Target, the S-Ena type endospore appendage from Neobacillus niacini (possibly one domain of it): MKVKKKKEKKKPSKTVVSSKICGNILLRDEVTIQEIWQNQISAKSIVDVSVFNSSRSLGEIFVIVNRKGKNPVSFTVPPGNTNSVSVDQVESITVNRMGEGIIEGRFCLDAHFVIFDRKDKK

Starting design, a 91-residue minibinder: SVKVSVNEQNGRLLVAIKDKDSGIPTFIRVQGDDFIAHVLDKDGNLSKITDDELKVRKEGDEWILELHLPGQPKTIFRIDEHLKVKVEVLN

This is the structural model for those sequences.
Amino acid sequence: MKVKKKKEKKKPSKTVVSSKICGNILLRDEVTIQEIWQNQISAKSIVDVSVFNSSRSLGEIFVIVNRKGKNPVSFTVPPGNTNSVSVDQVESITVNRMGEGIIEGRFCLDAHFVIFDRKDKK
Amino acid sequence: SVKVSVNEQNGRLLVAIKDKDSGIPTFIRVQGDDFIAHVLDKDGNLSKITDDELKVRKEGDEWILELHLPGQPKTIFRIDEHLKVKVEVLN
């Protein structure tokens, strides 16, 4: 009978940490831009971005997903619609109104981080 | 001439500049001494604004943005602590 307690060299392991963040979008008066998320964690990230533009809004929402070392991903959301994308290496996300009308909406983000286990720091 | 919209969130400055004639917007996000900035063209493509084209700094409680895009005059934006904007076009 073989003993399975013989220690092998351990390979690096990884953990996926996920978070969900939802909030409101309100762009009115002289305010045309709102930052809805900023990555403050140094791990690699994938963010599922969902933006809803109310049917009561008087214009489109323009979404900019800034990435570290890559071109941004952008898209528009017409009134009454929801648009969603999954983006890697996200640094920050802003929502912008393109016209003069009041914009009301909502966003939901699902952020996923890969964290590697560090067992030997020297 | 341009229309400028400014917002500030947790020490980050968010600036949208729209050319009144062309309607072409510029989006600027400043944090510390760093920025991320883009121009949106008519086809919906974002073009990155480089360190040679935009200089950002904070003087006291005022943000100073010096924008010089190719083929356009240099423009200085001064944004005070109340987010009031003064625009100076050079040339």
């Amino acid at each position: 009978m073989k003993v399975k307690k013989k220690k092998e060299k351990k390979k690096p392991s990884k953990t996926v940490v996920s978070s969900k963040i939802c909030g409101n979008i309100l762009l009115r008066d002289e305010v045309t831009i709102q930052e809805i998320w900023q990555n403050q964690i140094s791990a690699k990230s994938i963010v599922d971005v969902s933006v809803f533009n109310s049917s009561r809004s008087l214009g489109e929402i323009f979404v900019i997903v800034n990435r570290k070392g890559k071109n941004p991903v952008s898209f528009t959301v017409p009134p009454g619609n929801t648009n969603s994308v999954s983006v890697d290496q996200v640094e920050s996300i802003t929502v912008n109104r393109m016209g003069e009308g009041i914009i009301e909406g909502r966003f939901c983000l699902d952020a996923h981080f890969v964290i590697f286990d560090r067992k030997d720091k020297k | 001439s341009v229309k400028v919209s400014v917002n500030e969130q947790n020490g980050r400055l968010l600036v949208a500049i729209k050319d009144k004639d062309s309607g072409i917007p510029t989006f600027i996000r400043v944090q510390g001494d760093d920025f991320i900035a883009h121009v949106l063209d008519k086809d919906g493509n974002l073009s990155k604004i480089t360190d040679d084209e935009l200089k950002v700094r904070k003087e006291g409680d005022e943000w100073i943005l010096e924008l010089h895009l190719p083929g356009q005059p240099k423009t200085i934006f001064r944004i005070d602590e109340h987010l009031k904007v003064k625009v100076e076009v050079l040339n």

The site lies mainly on the target's strands. One side offers the backbone of E30 to E35, with Q38 nearby. The other presents F62, I64, P72 and M98, bordered by polar N66, E91 and S92. The binder meets it with its first five strands.

All structures and binding outcomes here are predictions from modeled complexes, not measurements. Each step mutates the running best, and its mutations are carried forward only if the prediction improves.

## Step 1: K18E and H38D

Binder K18, on strand 2, hydrogen-bonds to the backbone of target M98, and H38, on strand 4, rests on target P72. With the starting design as the baseline, the pair lowers predicted affinity. E18 makes no lasting contact, while D38 hydrogen-bonds to target N66. Added negative charge may suit this glutamate-bearing site poorly, though neither mutation is isolated.

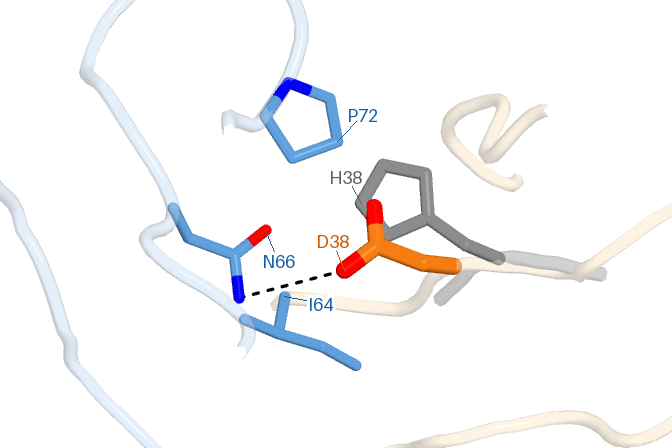
H38D near target I64, N66 and P72, with the old side chain gray, the new one orange and target residues blue. Here and below, any dashes link polar atoms that lie close in one sampled model; the text follows the consensus of the predictions, so the two can differ.

## Step 2: H38S and V85A

Binder H38 lies against target P72, while V85, on strand 9, has no steady contact. Incorporating both mutations is predicted to boost affinity, making this the running best. S38 only grazes P72, A85 stays off the target, and binder L46 now reaches target S74. A smaller residue at 38 may let the surfaces settle together, but V85A could also contribute.

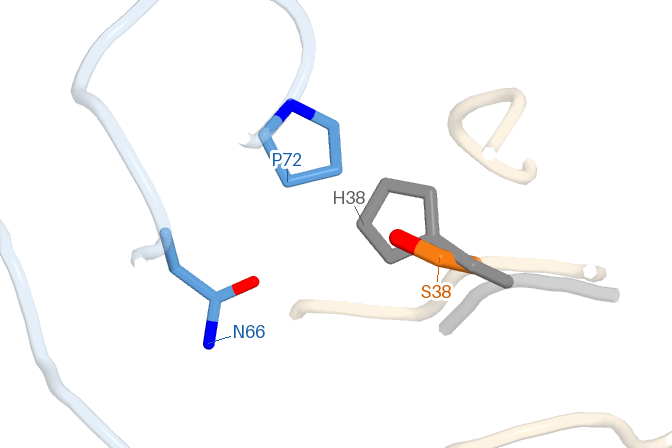
H38S beside target N66 and P72.

## Step 3: P25H

Binder P25, on strand 3, sits against target M98. The mutant is classed as strongly affinity-enhancing in the prediction and becomes the running best, retaining H38S and V85A. H25 still lies on M98. Binder R29 gains a hydrogen bond to target Q38, and binder K48 a backbone bond to target N71, while R12 and K18 each lose one. Replacing proline may relax the strand, since the contacts alone do not explain so large a gain.

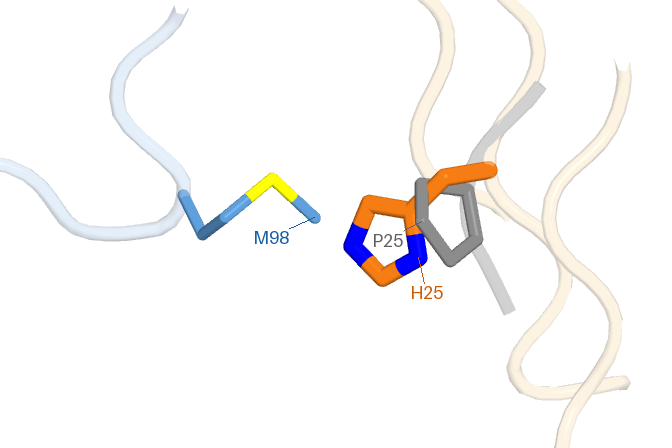
P25H beside target M98.

## Step 4: Q31M and L46F

Binder Q31, on strand 3, skims target Q38, and L46, on strand 5, contacts target I64 and P72. According to the prediction, the pair makes the binder much worse at holding the target. M31 has no stable partner. F46 adds target F62 and S74, but binder N7, L14 and K48 lose contacts. The larger ring may shift the binder's seating.

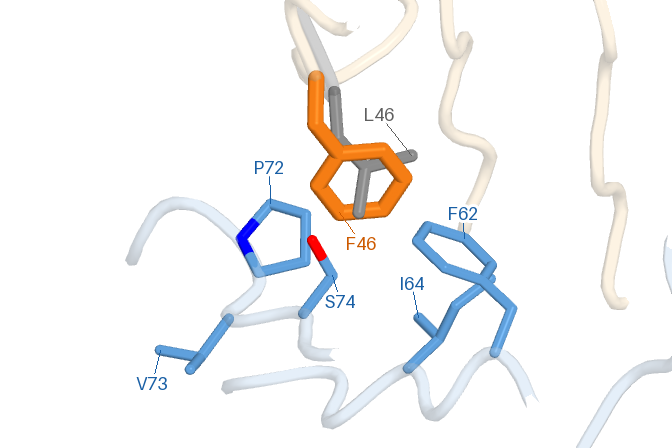
L46F among target F62, I64, P72, V73 and S74.

## Step 5: L14E and K48F

Binder L14, on strand 2, lies across target I33, Q34 and E35. K48, on strand 5, hydrogen-bonds with the target loop at R67 and N71. Predicted binding is sharply diminished in this mutant. No reliable complex emerges, so its contacts are unknown. A carboxylate beside E35 is a plausible cause, as is losing the lysine.

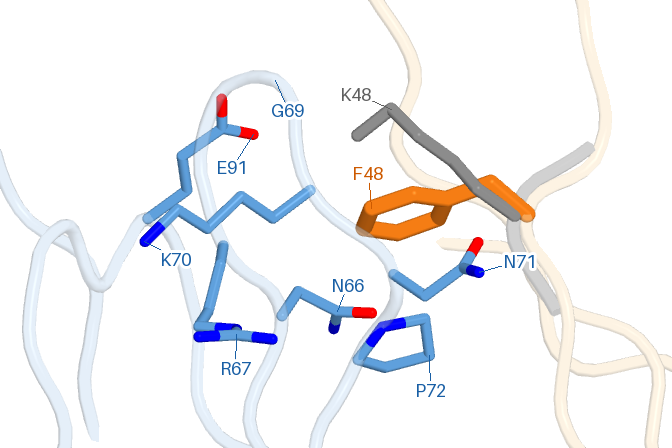
K48F laid onto the earlier design's pose, near target R67, N71 and P72.

## Step 6: I36H

Binder I36, on strand 4, leans on target N66 and E91. The binder carrying I36H falls far behind the running best in predicted binding. H36 keeps both contacts and adds hydrogen bonds to target E91 and S92, but binder N7 and A16 lose their packing on target V31 and I33. The new bonds may not repay the cost of taking a polar ring out of water.

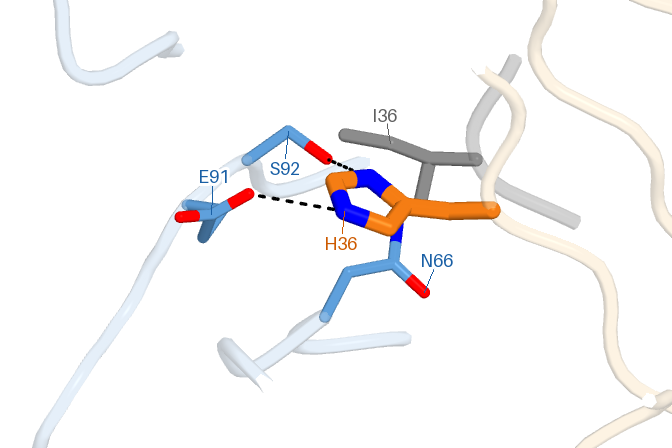
I36H beside target N66, E91 and S92.

## Step 7: Q9S and R12Y

Binder Q9, on strand 1, lies along target E35 and hydrogen-bonds to its backbone. R12, on strand 2, forms a salt bridge with E35 and touches target Q38. Against the running best, these mutations greatly lower predicted affinity. S9 hardly reaches E35, and Y12 keeps only Q38. Losing both holds on E35 is the likely cause.

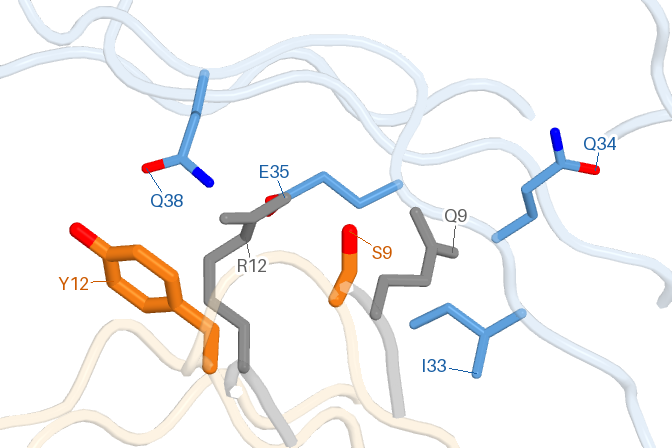
R12Y and Q9S near target I33, Q34, E35 and Q38.

## Step 8: F27M and S38F

Binder F27, on strand 3, covers target F62, I64, N96 and M98, while S38 brushes target I64, N66 and P72. Incorporating the pair is expected to reduce affinity substantially. M27 trades M98 for target I33, and F38 presses on all three of its neighbors. Binder S5 loses its backbone bonds to target E30 and T32, suggesting that the redistributed bulk displaces strand 1.

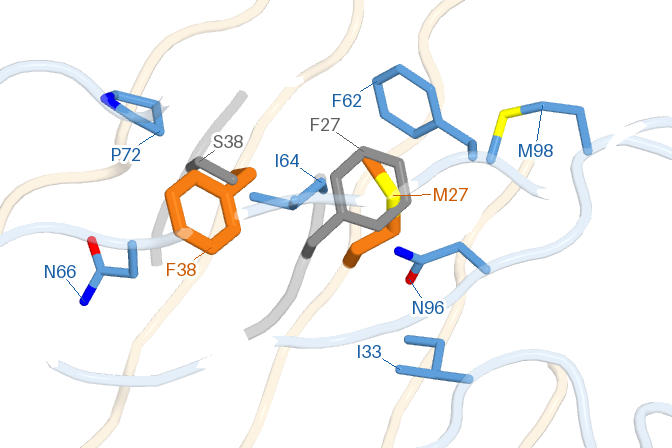
F27M and S38F against target F62, I64, N66, P72, N96 and M98.

## Step 9: K3L and I36V

Binder K3, on strand 1, forms a salt bridge with target E100, and I36 contacts target N66 and E91. The predicted classification is affinity-reducing. L3 cannot pair with the charge, and the shorter V36 keeps only N66. Either loss could account for the result.

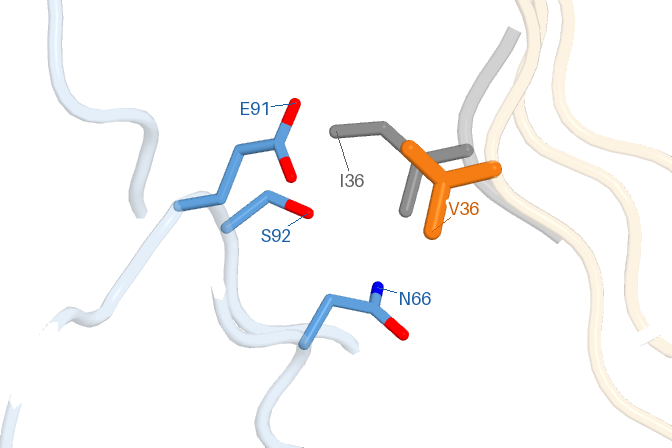
I36V near target N66, E91 and S92.

## Step 10: Q9N and K84L

Binder Q9 bonds to the backbone of target E35, whereas K84, on strand 9, has no persistent contact. According to the prediction, the pair makes the binder worse at holding the target. Neither new residue engages it. Asparagine keeps the amide but is one carbon shorter, probably too short to reach, although K84L may also matter.

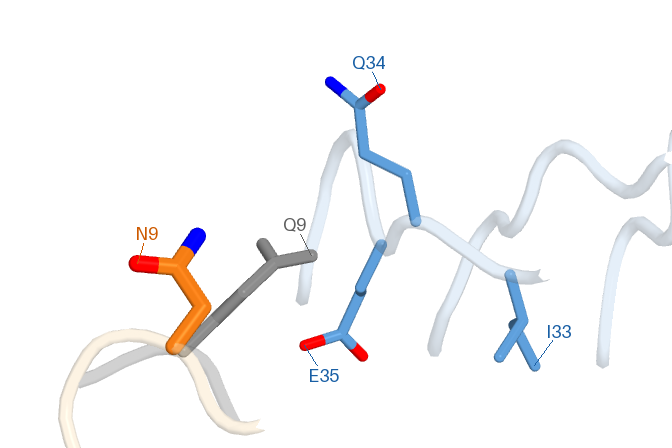
Q9N near target I33, Q34 and E35.

## Step 11: R12D and L40P

Binder R12 pairs with target E35 and touches Q38, while L40, on strand 4, rests on target F62. Modeled binding is greatly diminished, and the mutant has no dependable placement on the target. Aspartate could repel E35, and proline could distort the strand. The two effects cannot be separated.

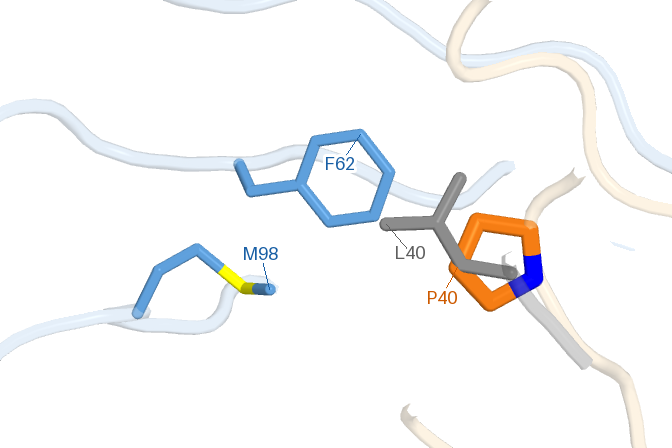
L40P laid onto the earlier design's pose, near target F62 and M98.

## Step 12: Q31E and L46F

Binder Q31 lightly touches target Q38, and L46 sits on target I64 and P72. This variant underperforms the running best in predicted binding. E31 remains marginal. As in step 4, F46 adds F62 and S74 while binder L14 loses target Q34 and K48 loses its bond to N71. The repetition suggests that phenylalanine disturbs the fit, though it is never tested alone.

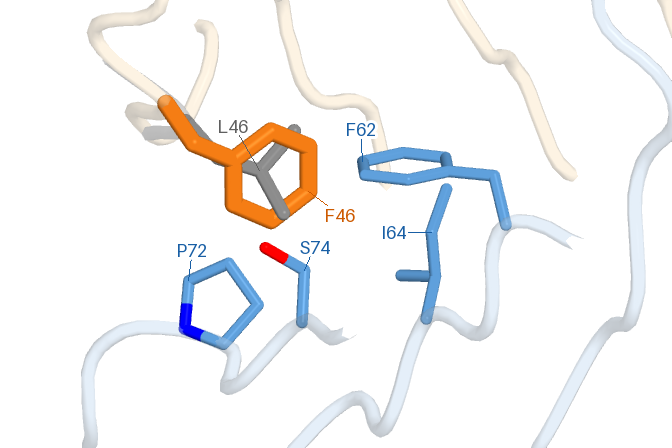
L46F among target F62, I64, P72 and S74.

## Step 13: I36N and K48R

Binder I36 contacts target N66 and E91, and K48 bonds with target R67 and N71. Relative to the running best, the pair lowers predicted affinity. N36 gives up packing on E91 for hydrogen bonds to E91 and S92. R48 keeps N71 but loses the R67 backbone bond. Both the polarity at 36 and the changed geometry at 48 could be costly.

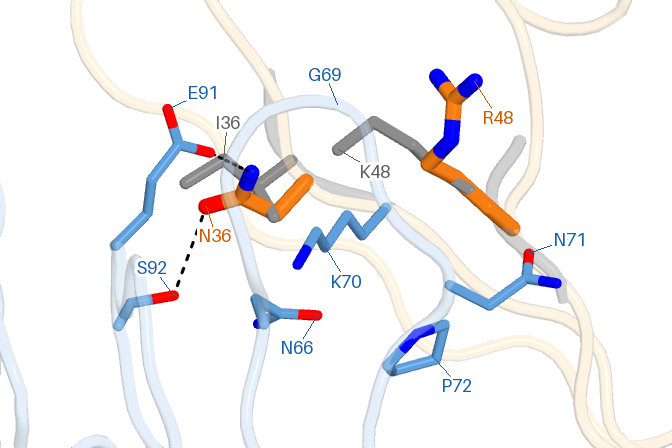
K48R and I36N near target N66, N71, P72, E91 and S92.

## Step 14: F27G

Binder F27 spans target F62, I64, N96 and M98. Incorporating glycine is predicted to reduce affinity steeply. G27 has no steady contact, and a restored bond from binder K18 to the M98 backbone does not compensate. This single mutation points to the ring as a hydrophobic anchor, though glycine may also loosen the strand.

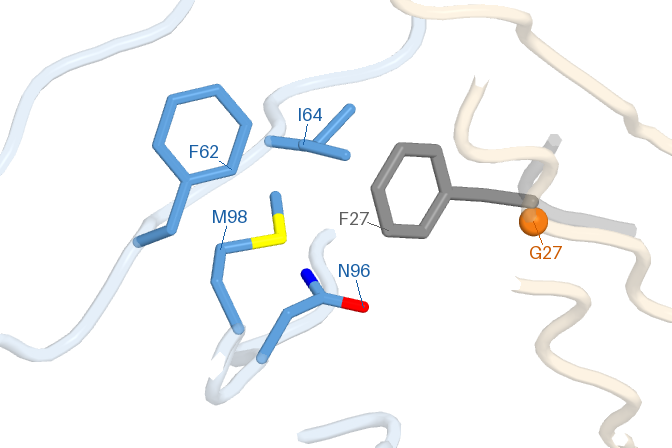
F27G facing target F62, I64, N96 and M98.

## Step 15: R12T and R29L

Binder R12 and R29, on strands 2 and 3, both form salt bridges with target E35 and contact Q38. The mutant is classed as affinity-reducing by the prediction. T12 scarcely reaches either residue, L29 meets target T94 instead, and binder L14 slips off Q34 and E35. The glutamate has lost both positive partners, which likely explains the decline.

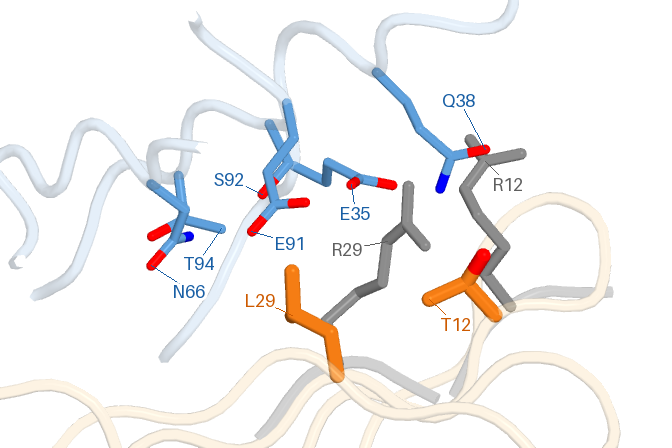
R29L and R12T near target E35, Q38 and T94.

## Step 16: I36N

Binder I36, against target N66 and E91, now becomes asparagine with no accompanying mutation. The prediction makes this binder worse at holding the target. N36 keeps N66 and hydrogen-bonds to E91, but binder L46 loses target I64. Together with the histidine and valine variants, this suggests that the position favors nonpolar bulk of isoleucine's size despite its polar neighbors.

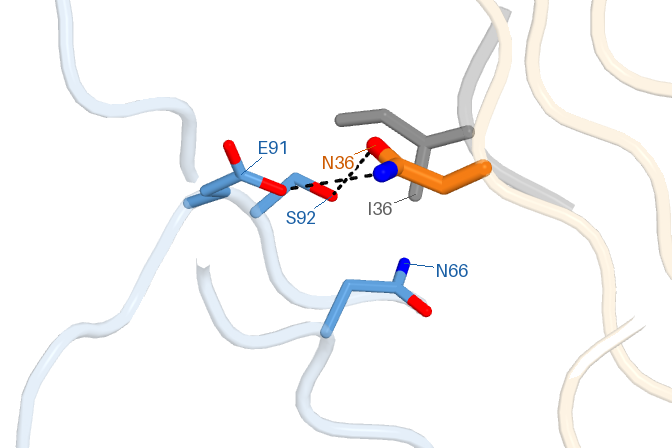
I36N beside target N66, E91 and S92.

## Step 17: N7D

Binder N7, on strand 1, touches target V31 and hydrogen-bonds to the backbone of I33. Predicted binding is strongly diminished. D7 keeps V31 but loses the bond, and binder Q9 stops packing on target E35. Aspartate has nearly the same shape but lacks the amide donor, so it probably leaves a charge facing a backbone carbonyl.

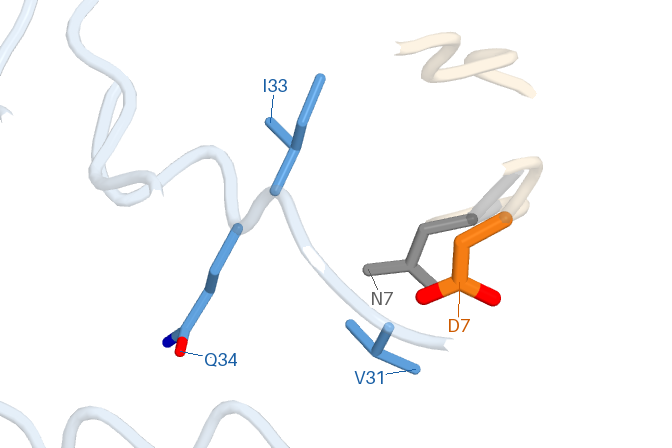
N7D near target V31, I33 and Q34.

## Step 18: Q9Y

Binder Q9 lies along target E35 and bonds to its backbone. The binder carrying Q9Y trails the running best by a wide margin in predicted binding. Y9 finds no stable contact, binder S5 loses its bond to the target T32 backbone, and L14 loses Q34. As with serine and asparagine, the replacement appears unable to put a hydrogen-bonding group where glutamine does.

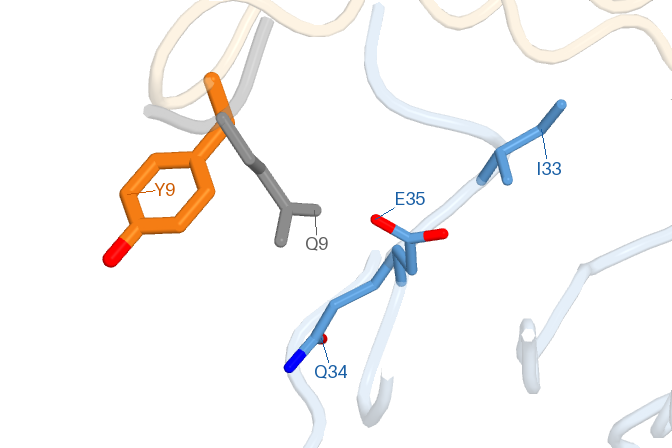
Q9Y near target I33, Q34 and E35.

## What the predictions favor

The best design comes from step 3. It carries P25H, H38S and V85A and is predicted to bind far better than the start, with a confidently modeled interface.

Final design: SVKVSVNEQNGRLLVAIKDKDSGIHTFIRVQGDDFIASVLDKDGNLSKITDDELKVRKEGDEWILELHLPGQPKTIFRIDEHLKAKVEVLN

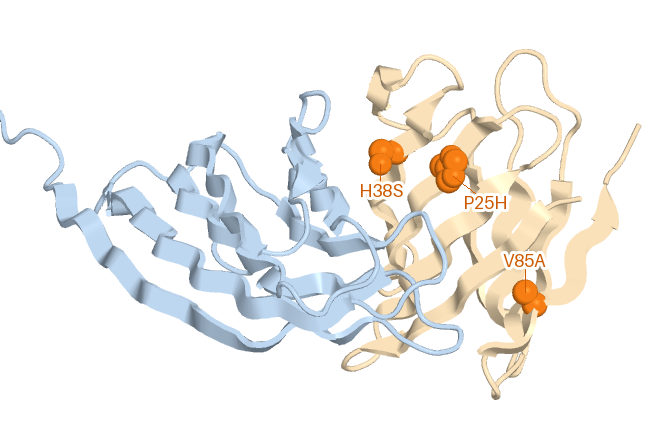
The final complex, with the target pale blue, the binder pale orange and side chains that differ from the start as orange spheres.

Along the target's E30 to E35 backbone, the predictions favor precisely placed hydrogen-bonding side chains: binder S5, N7 and Q9. Target E35 calls for arginines at binder 12 and 29, with nonpolar L14 alongside. Binder K3 and K48 are worth keeping at the margins, although the evidence comes from paired mutations.

On the target's F62, I64 and M98 patch, the predictions favor aromatic F27, supported by L40 and L46, with histidine over proline at 25. They also favor isoleucine at 36 and, less certainly, a small residue at 38.

The changes to avoid are acidic residues near the target's backbone edge or E35, a different reach at 9, polar replacements at 36, loss of the ring at 27, and probably extra bulk at 38 or 46. Added local contacts repeatedly accompany weaker predicted binding when contacts elsewhere give way.